User: Which surface of CsgE, an accessory protein of bacterial curli secretion, does this nanobody cover?

Target sequence: MLDRTVTRFGKDFVFYYSGYWRDIPATDNITVVIYEQVYPQAGTVLWVEMNDRRIYQTYFGRRYNDVKETAEQAVLQSLTELARIQADRILGEPTEELF

Starting nanobody: QVQLVESGGGLVQAGGSLTLSCVASGRTSSIYVVGWFRQAPGKEREFVAAIIRVAGYTNYADSVKGRFTISRDDAKNTVYLQMNSLKPEETAVYYCAAKKSILRYLNPESYDYWGQGTQVTVSS

Co-folded model of the target and the binder:
Amino acid sequence: MLDRTVTRFGKDFVFYYSGYWRDIPATDNITVVIYEQVYPQAGTVLWVEMNDRRIYQTYFGRRYNDVKETAEQAVLQSLTELARIQADRILGEPTEELF
Amino acid sequence: QVQLVESGGGLVQAGGSLTLSCVASGRTSSIYVVGWFRQAPGKEREFVAAIIRVAGYTNYADSVKGRFTISRDDAKNTVYLQMNSLKPEETAVYYCAAKKSILRYLNPESYDYWGQGTQVTVSS
Repeated sequence: MLDRTVTRFGKDFVFYYSGYWRDIPATDNITVVIYEQVYPQAGTVLWVEMNDRRIYQTYFGRRYNDVKETAEQAVLQSLTELARIQADRILGEPTEELF
Repeated sequence: QVQLVESGGGLVQAGGSLTLSCVASGRTSSIYVVGWFRQAPGKEREFVAAIIRVAGYTNYADSVKGRFTISRDDAKNTVYLQMNSLKPEETAVYYCAAKKSILRYLNPESYDYWGQGTQVTVSS
């Protein structure tokens, strides 16, 4: 997992996300990257990519969300994507490029 | 509150099969994880299998992979543990447990709700 965050919220997000993700099996071929983009006076966009696919995004700036709850939601979305990747691997031919 | 009731335990010969059921009632919409744990006499409660509500994602202890299958029937609020090729060392009380978070779901101490347990005895 790669941490590309720059804010305190981002560092805390990575800390909680990593804790949740640690207990998920069969992730050896999955690359997770957590990004932030700070927009002055508009807030920050944080997003999670799995194998170069953006699977989760959140905004924070005017209201500080519970970072722990936010990280859990991101991991739940990551599990949905992991299930899709595992299904494609078991069936052989990946289906994601058909869109 | 959530109540959990296990059933399906009993005596089986080694190499045999059993299906355990865990019926959930109450405020079940807040439950993200249902896990099965077991405790043999004189040992600590250990993780067997879990199913996460999101995408039906499952995890198994290494000792049971390929022999046990956890599944869910949402219409019945029931989680099943299919146990095949049972070994005598798997004799234990099996517990169903549920929690509102995926955090540390391999750890029995993190679970909020527990059933009463069902005895599984595997004879040689």

Advisor: It covers a largely hydrophobic helical surface and an adjoining loop. All structures and binding outcomes described here are predicted by computation, not measured. Numbering runs sequentially along each chain, without an antibody scheme.

From the binder's CDR1 and CDR2, Tyr32 and Val54 rest on target Leu76, Ile52 on target Leu79, and Tyr57 and Asn59 on the target loop around Pro25. CDR3 covers target Tyr20, Val75 and Leu76, along with the acidic Asp23 and Glu72. This design is the first baseline, and a candidate replaces the baseline only by outperforming it.

User: What does Y57T do in CDR2?

Advisor: Y57T underperforms in silico. The binder's tyrosine lies against target Ile24, Pro25, Leu79 and Leu82 and hydrogen-bonds to the Pro25 backbone. Threonine probably cannot span that distance, though the candidate has no reliable pose to confirm it.

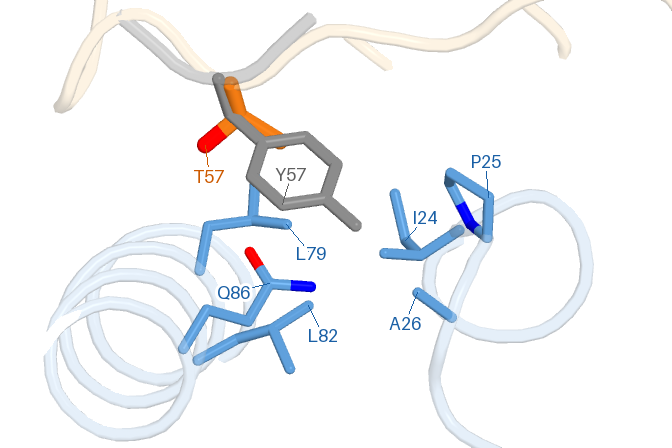
Y57T near target Ile24, Pro25, Leu79 and Leu82, with the old side chain gray, the new one orange and target residues blue. Here and below, any dashes link polar atoms that lie close in one sampled model; some don't hold up in repeat predictions, and the text doesn't count them.

User: And I102M in CDR3?

Advisor: The calculation disfavors I102M. Binder Ile102 nestles among target Tyr20, Glu72, Val75 and Leu76, with its backbone hydrogen-bonded to Glu72. Methionine's placement is uncertain, but its longer, flexible chain may fill this space less neatly.

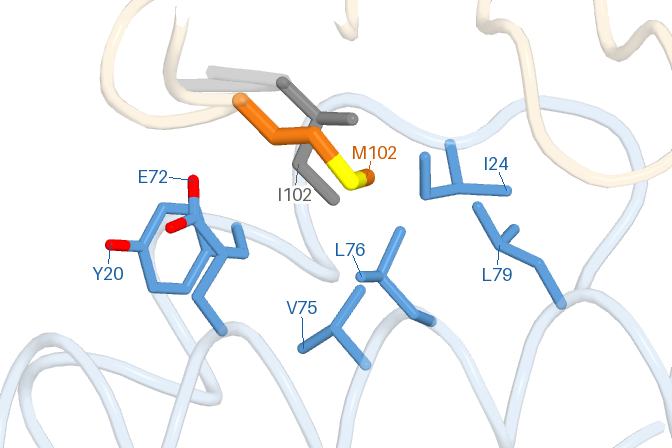
I102M among target Tyr20, Glu72, Val75 and Leu76.

User: How does I52P fare?

Advisor: The modelled interface deteriorates with I52P. The original CDR2 isoleucine touches target Leu79, while the candidate cannot be placed confidently. Proline has less reach and restricts the backbone, and either could be responsible.

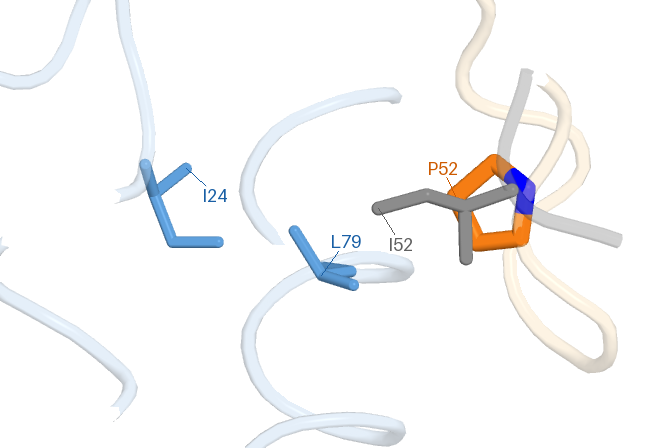
I52P beside target Ile24 and Leu79.

User: What about I102F?

Advisor: I102F underperforms the baseline in silico, and its contacts are unresolved. Phenylalanine is hydrophobic too, but its flat ring may not suit the space that isoleucine occupies between target Tyr20 and Leu76.

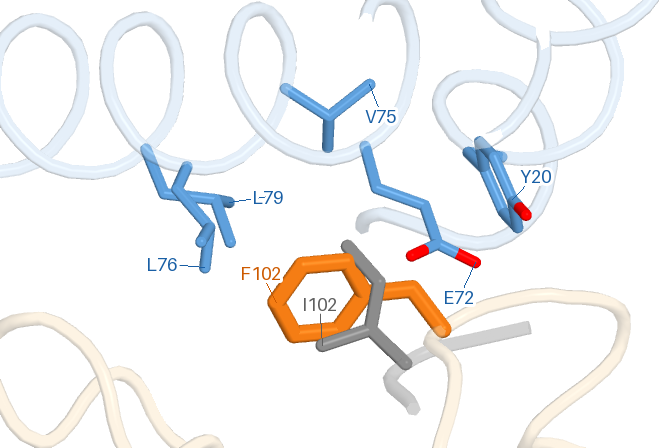
I102F with target Tyr20, Glu72, Val75 and Leu76.

User: What happens with I52V?

Advisor: I52V is disfavored by the calculation. No dependable pose emerges, but valine keeps isoleucine's branching while losing a carbon. Together with the proline result, this suggests that reaching target Leu79 takes the longer side chain.

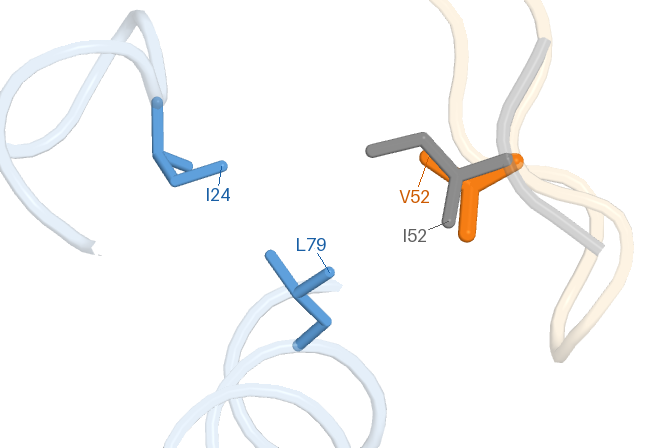
I52V laid onto the earlier design's pose, near target Ile24 and Leu79.

User: And S101N in CDR3?

Advisor: With S101N, the modelled interface deteriorates. Binder Ser101 hydrogen-bonds to target Glu72. Asparagine can also donate hydrogen bonds, but its larger amide may not fit the same geometry; the pose is too uncertain to tell.

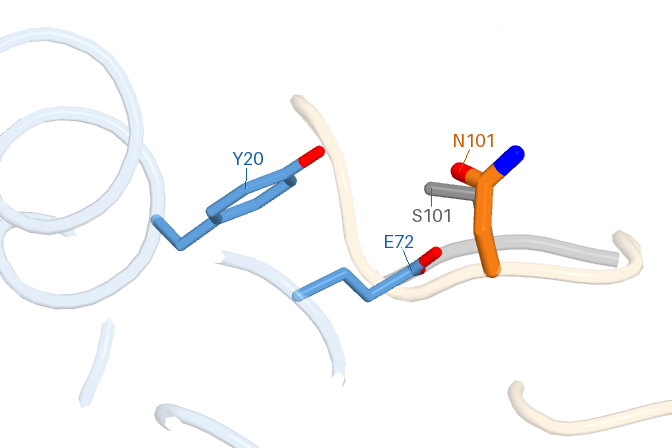
S101N near target Tyr20 and Glu72.

User: How does Y105H compare?

Advisor: Y105H underperforms in silico. This CDR3 tyrosine leans on target Asp23 and hydrogen-bonds to its backbone. The shorter histidine may be unable to do both, although its position is not reliably predicted.

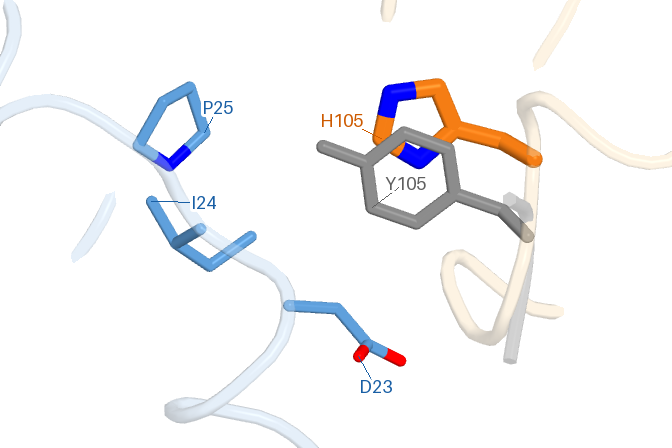
Y105H beside target Asp23, Ile24 and Pro25.

User: What does I102V do?

Advisor: The calculation disfavors I102V and gives no trustworthy arrangement. Valine may underfill the space by target Tyr20, Val75 and Leu76. Since methionine and phenylalanine also fall short, binder position 102 seems to depend on isoleucine's shape as well as its hydrophobicity.

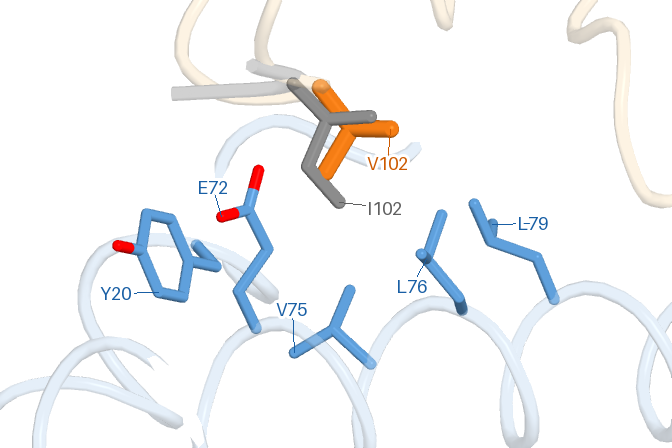
I102V among target Tyr20, Glu72, Val75 and Leu76.

User: And L103F, one residue along?

Advisor: L103F outperforms the starting design in silico and becomes the baseline. Leucine touches target Tyr20, whereas phenylalanine also covers Gly19. Glycine leaves the helix surface exposed, which plausibly suits a flat ring. Elsewhere, binder Val54 gains contact with target Thr80.

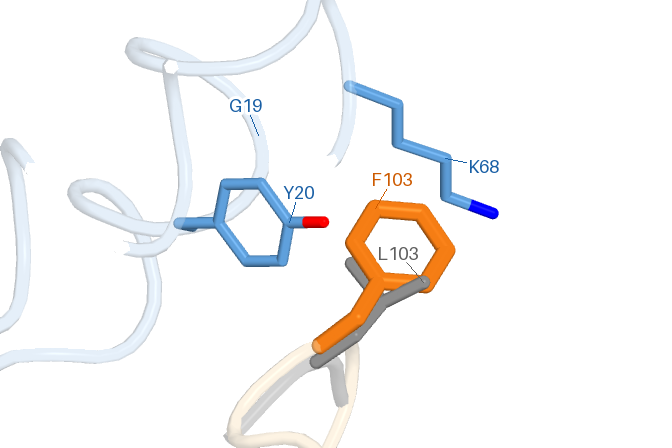
L103F near target Gly19, Tyr20 and Lys68.

User: What does V54L do on that baseline?

Advisor: The modelled interface deteriorates sharply with V54L. The CDR2 valine sits against target Leu76 and Thr80, and the leucine candidate finds no convincing pose. Its extra length may be hard to accommodate against the helix.

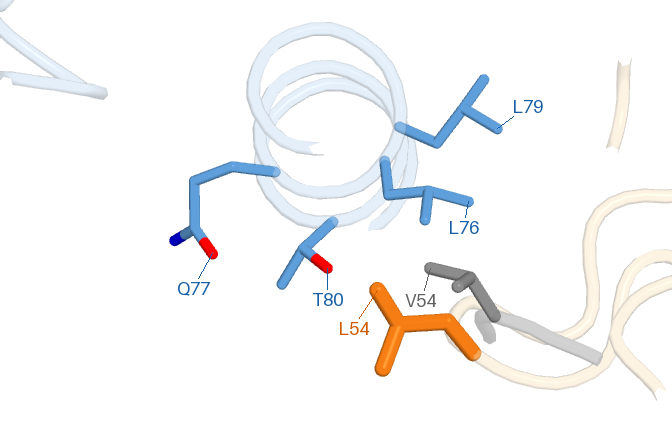
V54L beside target Leu76, Leu79 and Thr80.

User: What about Y57T with binder Phe103 present?

Advisor: Here Y57T is favored by the calculation, and it joins L103F in the baseline. Threonine only grazes target Pro25 and Leu79, giving up tyrosine's broad packing and its bond to the Pro25 backbone. Binder Asn59 gains a hydrogen bond to the target Asp23 backbone, while binder Val54 and Phe103 lose touch with target Thr80 and Gly19, respectively.

The smaller residue may let the binder settle differently, but the contacts do not fully explain the gain. The same mutation is disfavored alongside Leu103, so its predicted effect depends on the rest of the binder.

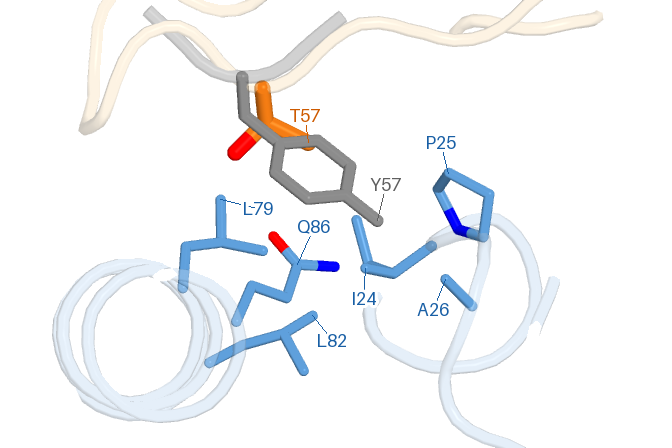
Y57T with target Ile24, Pro25, Leu79 and Leu82.

User: How does S101I fare?

Advisor: S101I underperforms by a wide margin in silico, leaving the pose in doubt. Isoleucine's side chain cannot replace serine's hydrogen bond to target Glu72. Taken with asparagine, it suggests that a small hydroxyl suits this spot beside the carboxylate.

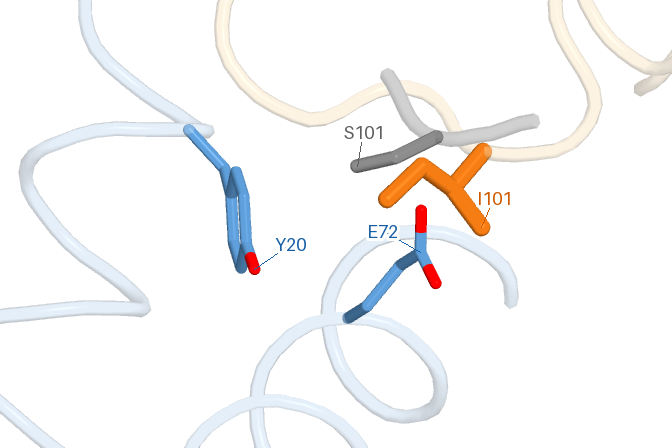
S101I near target Tyr20 and Glu72.

User: And A55Q in CDR2?

Advisor: A55Q is disfavored by the calculation. Alanine just brushes target Leu79, Thr80 and Ala83, while glutamine packs against Ala83. That firmer contact does not explain the result, though confining a flexible polar chain on a nonpolar surface may carry a cost.

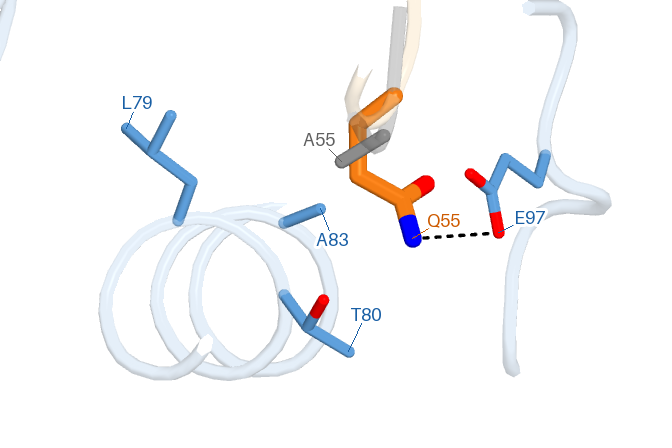
A55Q beside target Leu79, Thr80 and Ala83.

User: What happens with F103W?

Advisor: The modelled interface improves with F103W, which is carried forward with Y57T. In the preceding baseline, phenylalanine rests only on target Tyr20. Tryptophan keeps that contact and extends to target Tyr16, Gly19 and Lys68. Its broader ring probably bridges the helices, meeting the tyrosines and perhaps the hydrocarbon stretch of the lysine.

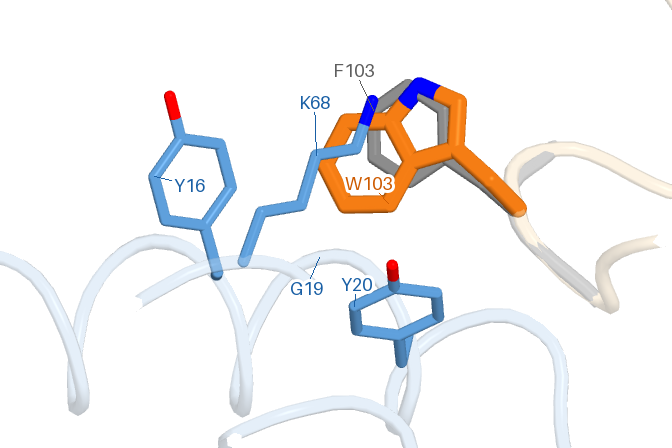
F103W among target Tyr16, Gly19, Tyr20 and Lys68.

User: What about Y105F?

Advisor: The calculation strongly disfavors Y105F. Phenylalanine still lies on target Asp23 and also touches Ile24, but lacks the hydroxyl that bonds to the Asp23 backbone. That bond apparently matters much more than the added packing.

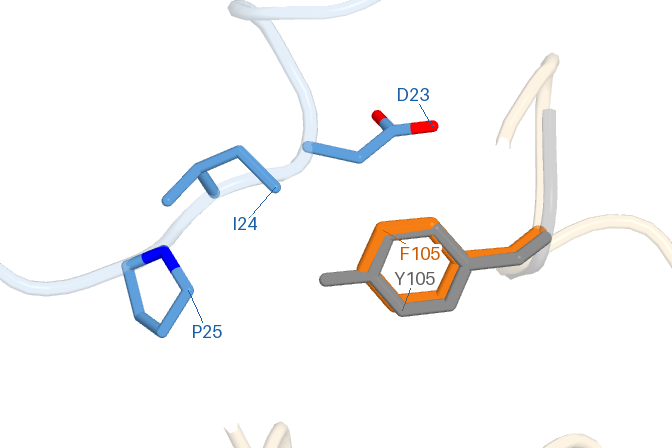
Y105F beside target Asp23, Ile24 and Pro25.

User: How does W103V compare?

Advisor: W103V greatly underperforms in silico, with no well-defined binding geometry. Valine is presumably too small for the target surface that tryptophan covers, from Tyr16, Gly19 and Tyr20 across to Lys68. This fits the gains from leucine to phenylalanine to tryptophan.

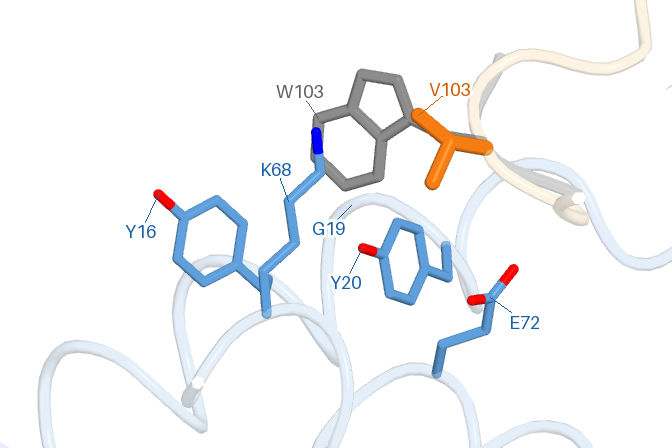
W103V with target Tyr16, Gly19, Tyr20 and Lys68.

User: And Y105V?

Advisor: Y105V makes the modelled interface deteriorate markedly. Its new contacts are uncertain, but valine has neither the ring nor the hydroxyl that engages target Asp23. The histidine, phenylalanine and valine results all point to a need for a hydrogen-bond donor at tyrosine's reach.

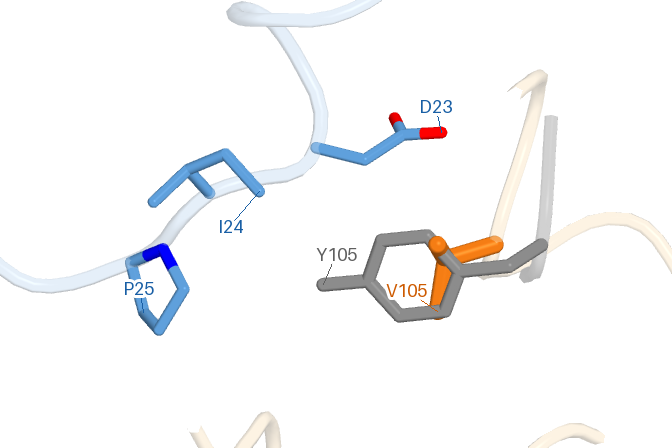
Y105V near target Asp23, Ile24 and Pro25.

User: What does L106F do?

Advisor: L106F is heavily disfavored by the calculation. This CDR3 leucine also rests against target Asp23. A rigid ring might crowd that spot or disturb the binder's loop, but without a credible pose the cause remains open.

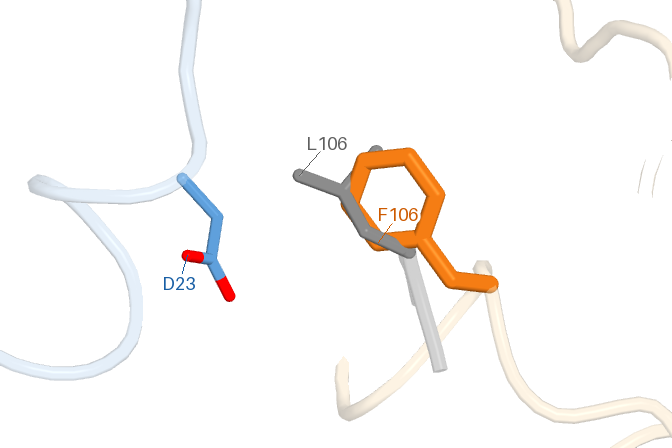
L106F beside target Asp23.

User: And V54L with binder Thr57 and Trp103 in place?

Advisor: V54L again underperforms in silico, so Val54 stays. Valine now contacts target Leu76 and Leu79, whereas leucine makes no consistent contact with the target. Binder Ala55 picks up packing on Leu79, apparently without making up the loss. Both backgrounds point to a preference for the compact valine.

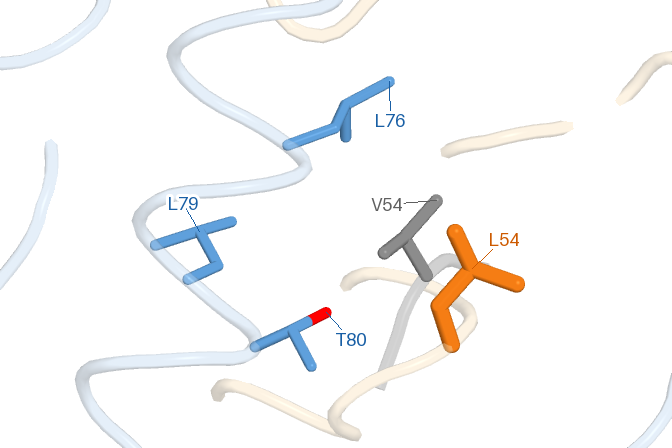
V54L near target Leu76, Leu79 and Thr80.

User: Which design is best overall?

Advisor: The design carrying Y57T and L103W far outperforms the start in silico, and its interface is predicted with confidence.

Final nanobody: QVQLVESGGGLVQAGGSLTLSCVASGRTSSIYVVGWFRQAPGKEREFVAAIIRVAGTTNYADSVKGRFTISRDDAKNTVYLQMNSLKPEETAVYYCAAKKSIWRYLNPESYDYWGQGTQVTVSS

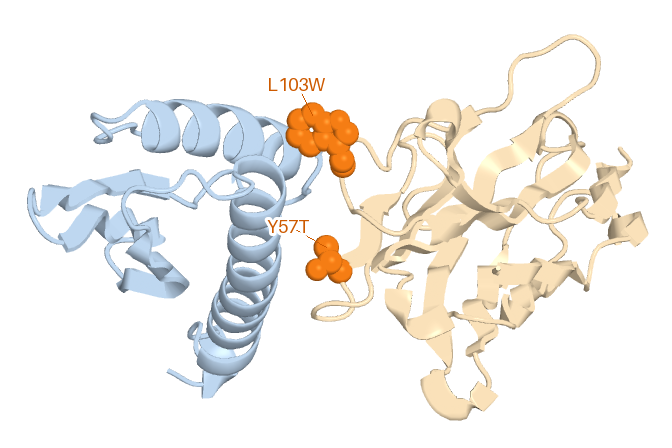
The final complex, with the target pale blue, the binder pale orange and the side chains changed by Y57T and L103W as orange spheres.

User: What does this target want from a binder?

Advisor: The predictions favor closely fitted hydrophobic side chains on the helices, flanked by well-placed hydrogen bonds. In CDR3, that means isoleucine at 102 among target Tyr20, Val75 and Leu76, and a broad aromatic at 103, where tryptophan reaches target Tyr16 and Lys68. The hydroxyls of binder Ser101 and Tyr105 engage target Glu72 and the Asp23 backbone, respectively, and binder Leu106 adds packing on Asp23. Binder Arg104 bonds to the target Gly19 backbone but lies near the like-charged target Arg22, and no candidate tests that balance.

Across target Leu76 and Leu79, the modelled packing comes from binder Tyr32, Ile52 and Val54. A small threonine at binder position 57 is favored only once 103 is aromatic, and it comes with a bond from binder Asn59 to the target Asp23 backbone.

The predictions argue against losing the hydroxyls at binder positions 101 and 105, reshaping the isoleucines at 52 and 102, shrinking 103, or adding bulk at 54, 55 or 106.